# Designing a helical minibinder against a cyclase family protein

The target was a cyclase family protein from Alistipes, and the chain shown may be only one of its domains. The binder was a 92-residue helical minibinder. Nothing was measured at the bench: structures and binding outcomes alike were computational predictions.

Target sequence: KKMTSKWVFLSYPLSNVLSAYRNGMRIEISSDSAIGRGDATNNSTIRMSSHFGTHLDFPSHFFQTGARSEDYSPEFFLFTRVGYIDAVPGPGSPLVSVTDLEGPLCGMDENIECLVIRTGMGFYRFDDKYWNDNYGFDTGVASYLRKKFPHLRVLGFDLISLSCVHRRETGRIVHREFFENGILPLEDMDLRQLNDSSIETMILSPLRVTGTEAAPVTAFAKIISK
Starting design: SEEEEEEKQKQLYLHELRNFLKMIQKIKKETKNPEIKKAAQKLIDRTKKVMKDAKDMDNDELGELANDVMMALKRLAYDDDQDRKEREAEEN

Structure prediction before any mutation:
């Protein structure tokens, strides 16, 4: 039977529905004019954090002279070799470690440019636990991925951060390790529809605000289902 | 087994739908706008039907429907927020 393909978003629409769960991170959408109020047009003003929703962190997040959102070429954001796995932390730890990744990554094409990890936490995005009792990544993961995948430049996942909120010192080390290894984190992805599909192509469209250390991202993916 | 993984995935979608339903019900309960209340009720009914029919769907279909409910919830929440802001402005 023929495999099917379709385009999906791997990013969430930016929305105020989660404001109560985001502990200070908010989007404000103000109606400057509305036809329903008798105005000639609909117009909106949007105020949000550079880290709001599905977003990329750039090296300037952790390094004063690090690259910023506007410093990347368009070609950086087009991925034609994408790896996709499910992985979760082992028992007793909230951190995805090298040990947790070795099995799922066994045999994966070394030439991938982006790796997408679905932990399953995204299904709890409307629960407190996604935000306040999350998973993170352990030290050594960035070096491991760099060695295994020479062309990898983005790690995407369905977590609020590389950092577990209960292990913030480790999280800071891990962020630095990723940036030092040239792998940008794409955080808070919508991976719920991937299931057993593969990703043929991914396109990231960051909101290019000059000077910022992160950018909200729309992620487009062509997925192949069996 | 493959069947066990498919069932686990289905339960994750149902978990999400239950959360969406709670949020929609909250909007319905709290809104002072009859049109938003009506839209919320329609979405409640739709969400419950998806949950009831989930056993007869594969996960690709269920996932699409769960996503459709999320999108509708986000639109409803936007409308509710704008309505609340307009009512507060008129009261001041």
């Amino acid at each position: 039977k023929k495999m099917t393909s379709k385009w999906v978003f791997l990013s969430y629409p930016l929305s105020n529905v989660l404001s109560a769960y985001r502990n200070g991170m908010r989007i404000e959408i103000s109606s400057d004019s509305a036809i329903g109020r008798g105005d000639a047009t609909n117009n909106s003003t949007i105020r949000m954090s550079s880290h709001f929703g599905t977003h990329l962190d750039f090296p300037s997040h952790f390094f004063q002279t690090g690259a910023r959102s506007e410093d990347y070429s368009p070609e950086f954001f087009l991925f034609t070799r994408v790896g996709y796995i499910d992985a979760v932390p082992g028992p007793g730890s909230p951190l995805v470690s090298v040990t947790d990744l070795e099995g799922p990554l066994c045999g994966m094409d070394e030439n991938i440019e982006c790796l997408v990890i679905r932990t399953g936490m995204g299904f709890y995005r409307f629960d407190d636990k996604y935000w306040n009792d999350n998973y993170g990544f352990d030290t050594g993961v960035a070096s491991y991925l760099r060695k295994k995948f020479p062309h990898l430049r983005v790690l995407g996942f369905d977590l609020i951060s590389l950092s577990c909120v209960h292990r913030r010192e480790t999280g800071r080390i891990v962020h630095r390790e990723f940036f030092e290894n040239g792998i940008l984190p794409l955080e808070d992805m919508d991976l719920r529809q991937l299931n057993d599909s593969s990703i043929e192509t991914m396109i990231l469209s960051p909101l290019r605000v000059t000077g910022t250390e992160a950018a909200p991202v729309t992620a487009f993916a062509k997925i192949i289902s069996k | 087994s493959e069947e066990e993984e498919e069932e686990k995935q289905k339960q994750l979608y149902l978990h999400e739908l239950r959360n969406f339903l709670k949020m929609i019900q909250k909007i319905k309960k709290e809104t002072k706008n009859p049109e938003i209340k009506k839209a919320a009720q329609k979405l409640i009914d739709r969400t419950k039907k998806v949950m009831k029919d989930a056993k007869d769907m594969d996960n690709d279909e269920l996932g699409e429907l769960a996503n459709d409910v999320m999108m509708a919830l986000k639109r409803l929440a936007y409308d509710d927020d704008q309505d609340r802001k307009e009512r507060e402005a008129e009261e001041n």

In its modelled pose, the starting design used two helices. From helix 1, L12, Y13 and E16 packed on target F123, F20 and M23 packed on target F126, and H15 sat on target Y124 while hydrogen-bonding to target D127. E16 also formed a salt bridge with target R192.

Helix 3 lay across target loop residues P13, S15 and V17. There M70 and M71 supplied greasy contacts, and K74 reached the same patch with its charge close to target R125. Further along, Y78 packed on target I29 and E86 paired with target R37. This design was the first reference; each mutant was compared with the best design so far.

## E16S and E86Q

The first mutant changed one acid on each helix. Annotation: E16S with E86Q, probably a much worse binder. The reference stayed put.

E16 had packed on target F123 and paired with target R192; S16 kept only a hydrogen bond to the backbone of F123. Q86 still packed on target R37 but lost its salt bridge. Binder N67 also let go of R192. A likely reason is that two target arginines lost their acidic partners at once, though the pair can't be split.

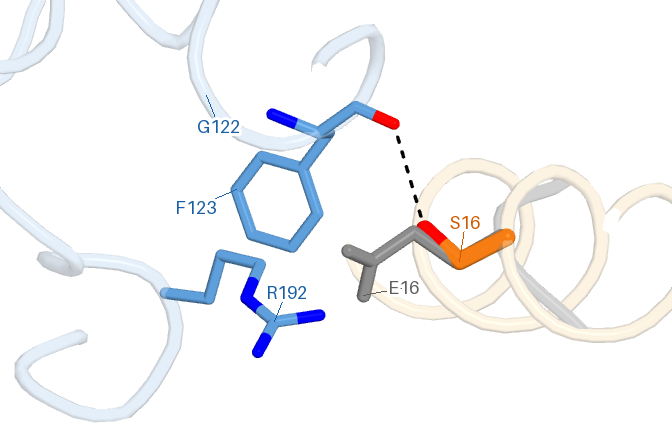
Close-up of E16S with target residues G122, F123 and R192; the old side chain is gray, the new one orange and the target blue. These views use one predicted model apiece and draw its polar contacts as dashes; the discussion ignores those that don't recur across predictions.

## Y13L, M70L and L73I

The next mutant reshaped three side chains facing the target. Bottom line on Y13L, M70L and L73I: much poorer binding, as predicted. The reference was unchanged.

Y13 had packed on target F123 and R192 and hydrogen-bonded to N195 and the backbone of R192. M70 had covered target Y12, F126 and R192, while L73 only grazed V17. The model could not place this mutant reliably, so its new contacts can't be read. Leucine has no hydroxyl to replace tyrosine's polar contacts, which may have contributed.

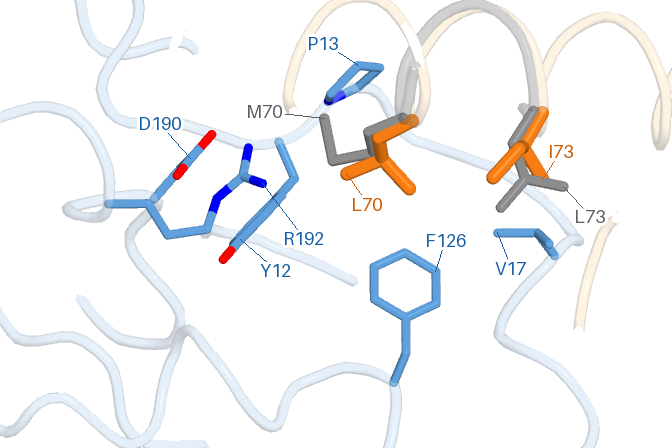
Close-up of M70L and L73I, laid onto the earlier design's pose, with target residues Y12, P13, V17, F126, D190 and R192.

## L12W, A66E and K74M

Here one mutation fell on helix 1 and two on helix 3. Per the model, L12W, A66E and K74M together probably boosted affinity for the target by a large margin. This mutant became the new reference.

W12 stayed on target F123 and exchanged Y124 for G120. E66, where alanine had made no steady contact, formed a salt bridge with target R192. M74 kept the packing on P13, S15 and V17 but gave up lysine's hydrogen bond to the backbone of P13. Plausibly, the new acid suited R192 and the uncharged methionine suited a spot near R125, but the three mutations were never separated.

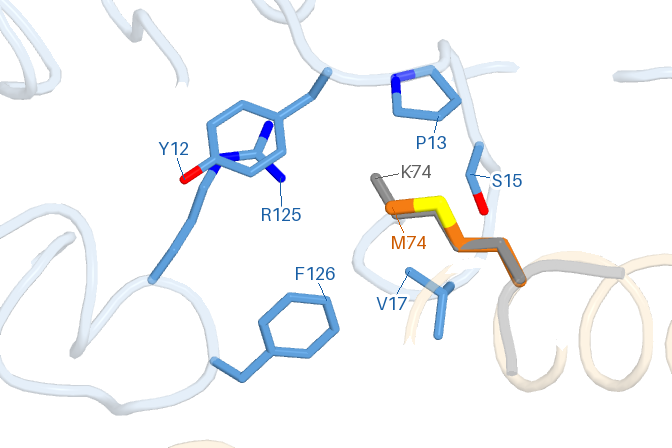
Close-up of K74M with target residues Y12, P13, S15, V17, R125 and F126.

## Q9E, F20L and L73R

Annotation: Q9E, F20L and L73R in one mutant, probably a much worse binder. The reference held.

In the reference, Q9 hydrogen-bonded to target R118 and the backbone of R192, F20 packed on F126, and L73 lay against V17 and F126. No trustworthy placement came back for the mutant. One inference is that arginine's charge fitted poorly at position 73, between two hydrophobic target residues, but the other two mutations could share the blame.

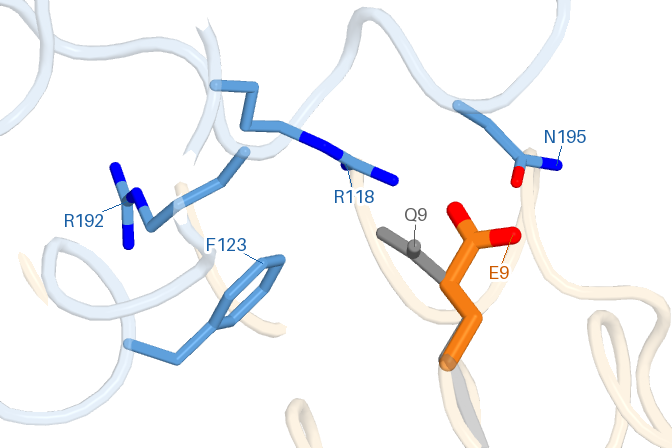
Close-up of Q9E, laid onto the earlier design's pose, with target residues R118, F123, R192 and N195.

## W12L and D81K

Bottom line on W12L with D81K: much poorer binding, again by prediction. The reference was kept.

L12 packed on target F123 and Y124, losing the tryptophan's contact with G120. At the far end of helix 3, position 81 made only marginal contact with target N16 before and after. Nearby, Q9 lost its bond to the R192 backbone, N19 came off F126 and M23 came off V17. These losses looked too modest to explain so large a drop.

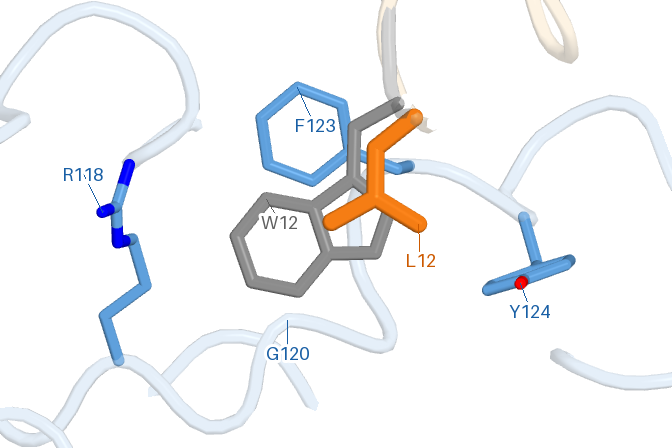
Close-up of W12L with target residues R118, G120, F123 and Y124.

## F20P, M70Q and A77V

Per the model, F20P, M70Q and A77V probably lowered affinity for the target sharply. The reference did not change.

F20 had packed on target F126, M70 on Y12, F126 and R192, and A77 on V17. Once more the mutant had no dependable pose. Proline tends to disrupt a helix, so F20P may have disturbed helix 1 itself, but the polar glutamine and the bulkier valine arrived with it.

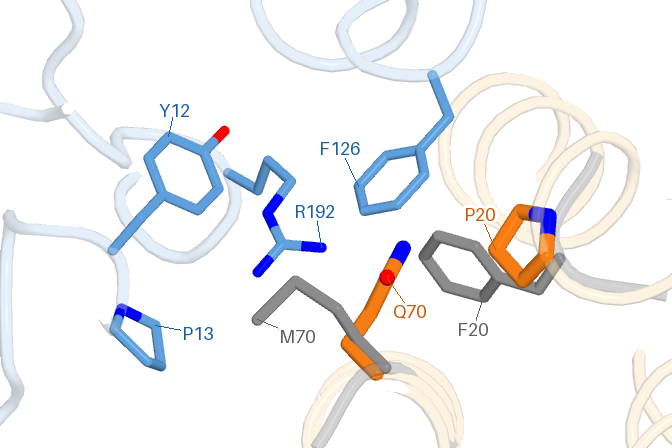
Close-up of M70Q and F20P, laid onto the earlier design's pose, with target residues Y12, P13, F126 and R192.

## Q9E and M23V

Annotation: Q9E with M23V, probably a neutral change. The reference stayed.

E9 replaced a hydrogen bond to target R118 with a salt bridge and kept its packing on N195, but lost the bond to the R192 backbone. V23, shorter than methionine, made only light contact with V17 and F126. Binder Y13 picked up a hydrogen bond to N195. The gains and losses may simply have offset each other.

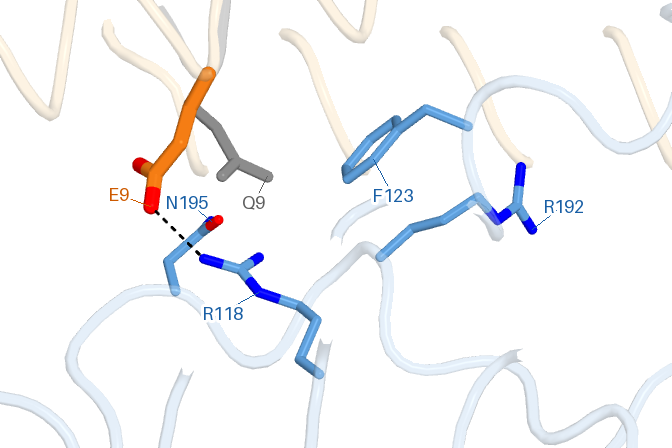
Close-up of Q9E with target residues R118, F123, R192 and N195.

## W12Q, H15V and M74H

Bottom line on W12Q, H15V and M74H: poorer binding in the prediction. The reference carried on.

Q12 still touched target F123 but lost G120. V15 kept Y124 and gave up the hydrogen bond to D127. H74 actually gained contacts, with F126 and a hydrogen bond to S15, and binder D81 paired with target R26. The likeliest weakness was the polar glutamine replacing an aromatic ring beside F123, though this combination can't prove it.

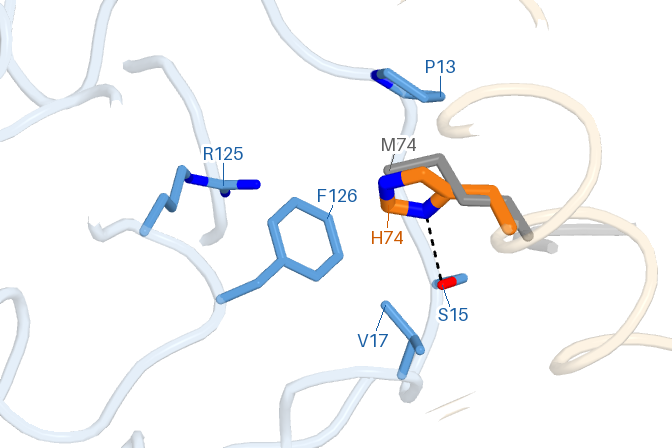
Close-up of M74H with target residues P13, S15, V17, R125 and F126.

## A77I, Y78H and E86R

Per the model, A77I, Y78H and E86R, all on helix 3, probably lowered affinity for the target. The reference remained.

I77 lost alanine's contact with target V17, while H78 still packed on I29. R86 could no longer pair with target R37, since both now carried positive charge. M23 and L73 also came away from V17, and K85 lost its bond to the backbone of I29. The charge reversal may have contributed to the decline.

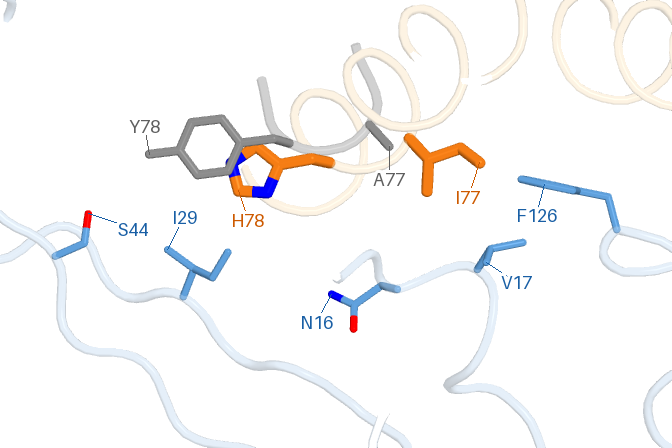
Close-up of Y78H and A77I with target residues N16, V17, I29, S44 and F126.

## Q9I, W12L and N19A

Annotation: Q9I, W12L and N19A, probably a neutral change. The reference was retained.

I9 dropped every polar contact glutamine had made and packed on target F123 instead. L12 covered F123 and Y124, and A19 still touched F126. Binder E16 also packed on R192. Hydrophobic contact may have made up for the lost hydrogen bonds; in this company, leucine at 12 carried no visible penalty.

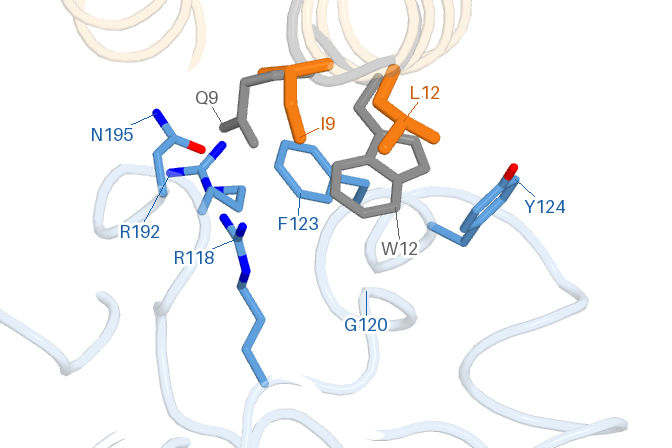
Close-up of W12L and Q9I with target residues R118, G120, F123, Y124, R192 and N195.

## W12L and M23K

Bottom line on W12L with M23K: poorer binding was expected. The reference was not replaced.

L12 again sat on target F123 and Y124. K23 held on to F126 but lost V17, and N19 came off F126. Q9 gave up the R192 backbone and packed on F123. A charged lysine probably suited this hydrophobic patch less well than methionine had.

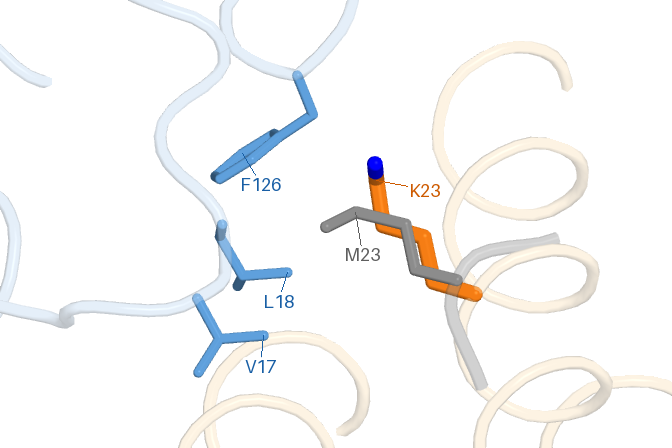
Close-up of M23K with target residues V17, L18 and F126.

## E6N, H15E and E86R

Per the model, E6N, H15E and E86R probably did not alter affinity for the target. The reference stood.

N6 brushed target N195, where glutamate had made no steady contact. E15 stayed on Y124 but lost the hydrogen bond to D127, an acid like itself. R86 lost the salt bridge with R37. New packing by E16 on R192 and N19 on D127 may have compensated.

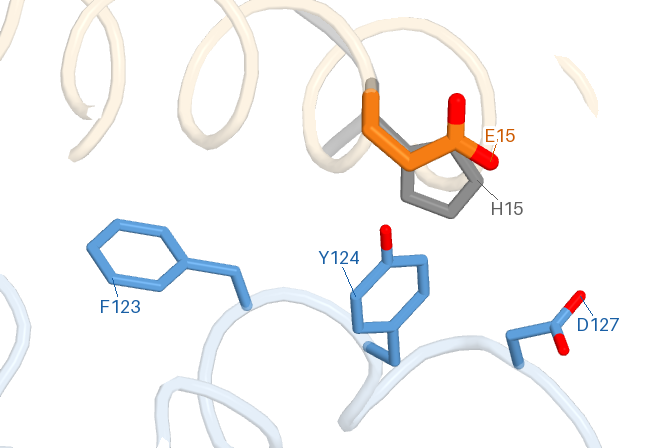
Close-up of H15E with target residues F123, Y124 and D127.

## W12I, Y13Q and M71W

Annotation: W12I, Y13Q and M71W, probably a much worse binder. The reference was kept.

I12 packed on target F123 and Y124. Q13 still touched F123 but lost tyrosine's hydrogen bond to the R192 backbone, and W71 remained on P13. Q9 let go of both R118 and R192. Losing two aromatic rings beside F123 may have hurt, but the mutations were not tested apart.

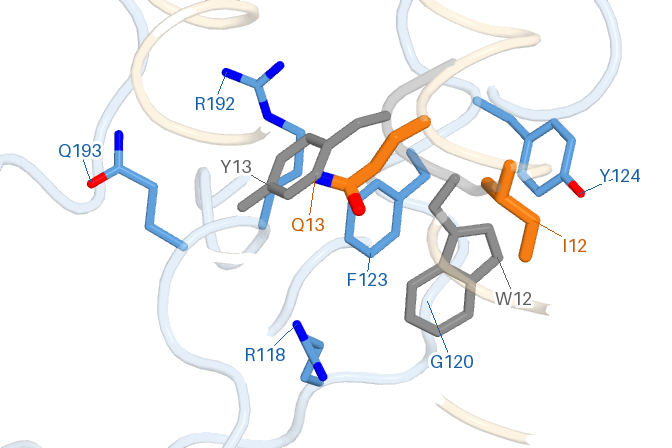
Close-up of W12I and Y13Q with target residues R118, G120, F123, Y124, R192 and Q193.

## H15R and N67Q

Bottom line on H15R with N67Q: poorer binding, by the model's estimate. The reference was unchanged.

R15 packed on target Y124 but showed no contact with D127, despite its opposite charge. Q67, one carbon longer than asparagine, left R192 for a hydrogen bond to D190 and packing on Q193. N19 came off F126. The lost R192 contact may have mattered, though the new contacts leave the cause unclear.

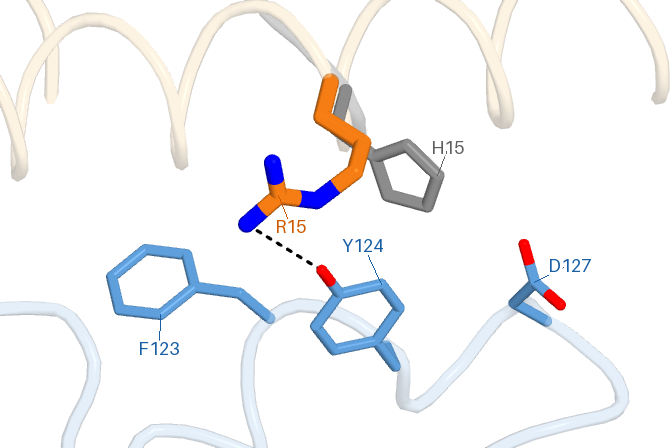
Close-up of H15R with target residues F123, Y124 and D127.

## M23S, M70Y and M71E

Per the model, M23S, M70Y and M71E probably lowered affinity for the target. The reference stayed in place.

Y70 did well on paper, adding target P13 and a hydrogen bond to R125. S23, however, barely reached F126, and E71 lost P13 altogether. M74 also slipped off P13 and S15. Small or charged side chains had replaced greasy methionines, which probably outweighed the gains.

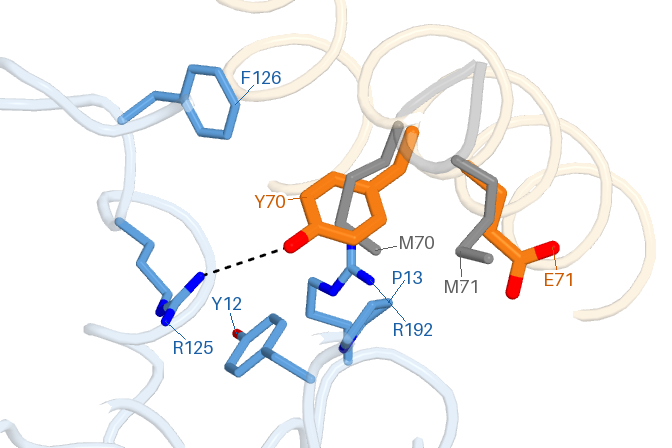
Close-up of M70Y and M71E with target residues Y12, P13, R125, F126 and R192.

## H15I and E16S

Annotation: H15I with E16S, probably a better binder. It became the new reference.

I15 kept its packing on target Y124 and gave up the hydrogen bond to D127. S16 lost the salt bridge with R192 and only skimmed F123 and R192. W12 gained packing on R118, and N19 gained D127, while E5 ended up near the like-charged D86. Since E66 still paired with R192, the acid at 16 may have become dispensable; the contacts alone don't fully account for the gain.

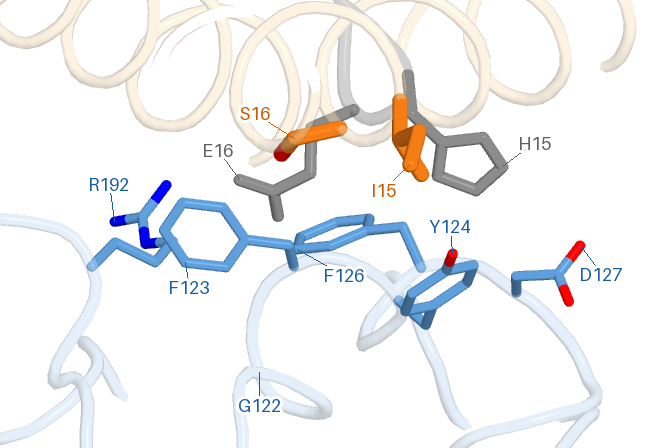
Close-up of E16S and H15I with target residues G122, F123, Y124, F126, D127 and R192.

## Where the design ended

That last mutant was the best overall, predicted to bind far better than the starting design. It carried L12W, H15I, E16S, A66E and K74M.

Final design: SEEEEEEKQKQWYLISLRNFLKMIQKIKKETKNPEIKKAAQKLIDRTKKVMKDAKDMDNDELGELENDVMMALMRLAYDDDQDRKEREAEEN

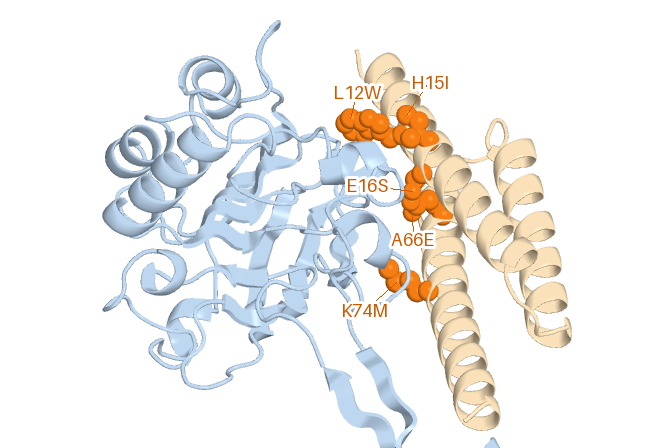
The whole final complex, with the target in pale blue, the binder in pale orange and the side chains that differ from the start as orange spheres.

## What this target wants from a binder

The predictions favored a greasy core flanked by well-placed polar groups. On helix 3, methionines at 70, 71 and 74 covered target Y12, P13, V17 and F126, with L73 and a small alanine at 77 beside them. Every mutant that altered 70, 71, 73 or 77 fared worse, though always with other mutations present. On helix 1, F20 and M23 faced F126. Valine at 23 was tolerated in one pair, while the mutants with lysine or serine there did worse.

Beside target F123, the predictions favored aromatics: W12 and Y13. Tryptophan at 12 was not strictly required, since leucine was neutral in one combination and worse in two. Position 15 suited isoleucine against Y124, but valine appeared in a poorer mutant, so greasiness alone is no guarantee. Position 9 looked forgiving, with glutamate and isoleucine each appearing in a neutral mutant.

For charge, target R192 seemed to want an acid, and E66 could supply it. Serine at 16 appeared in a much worse mutant before E66 was present and in a better one afterwards, a hint rather than proof. E86 suited R37, yet one mutant with arginine there was neutral. What the predictions advise against is proline within helix 1, charge in the methionine patch, and trading away the aromatics beside F123 for polar side chains.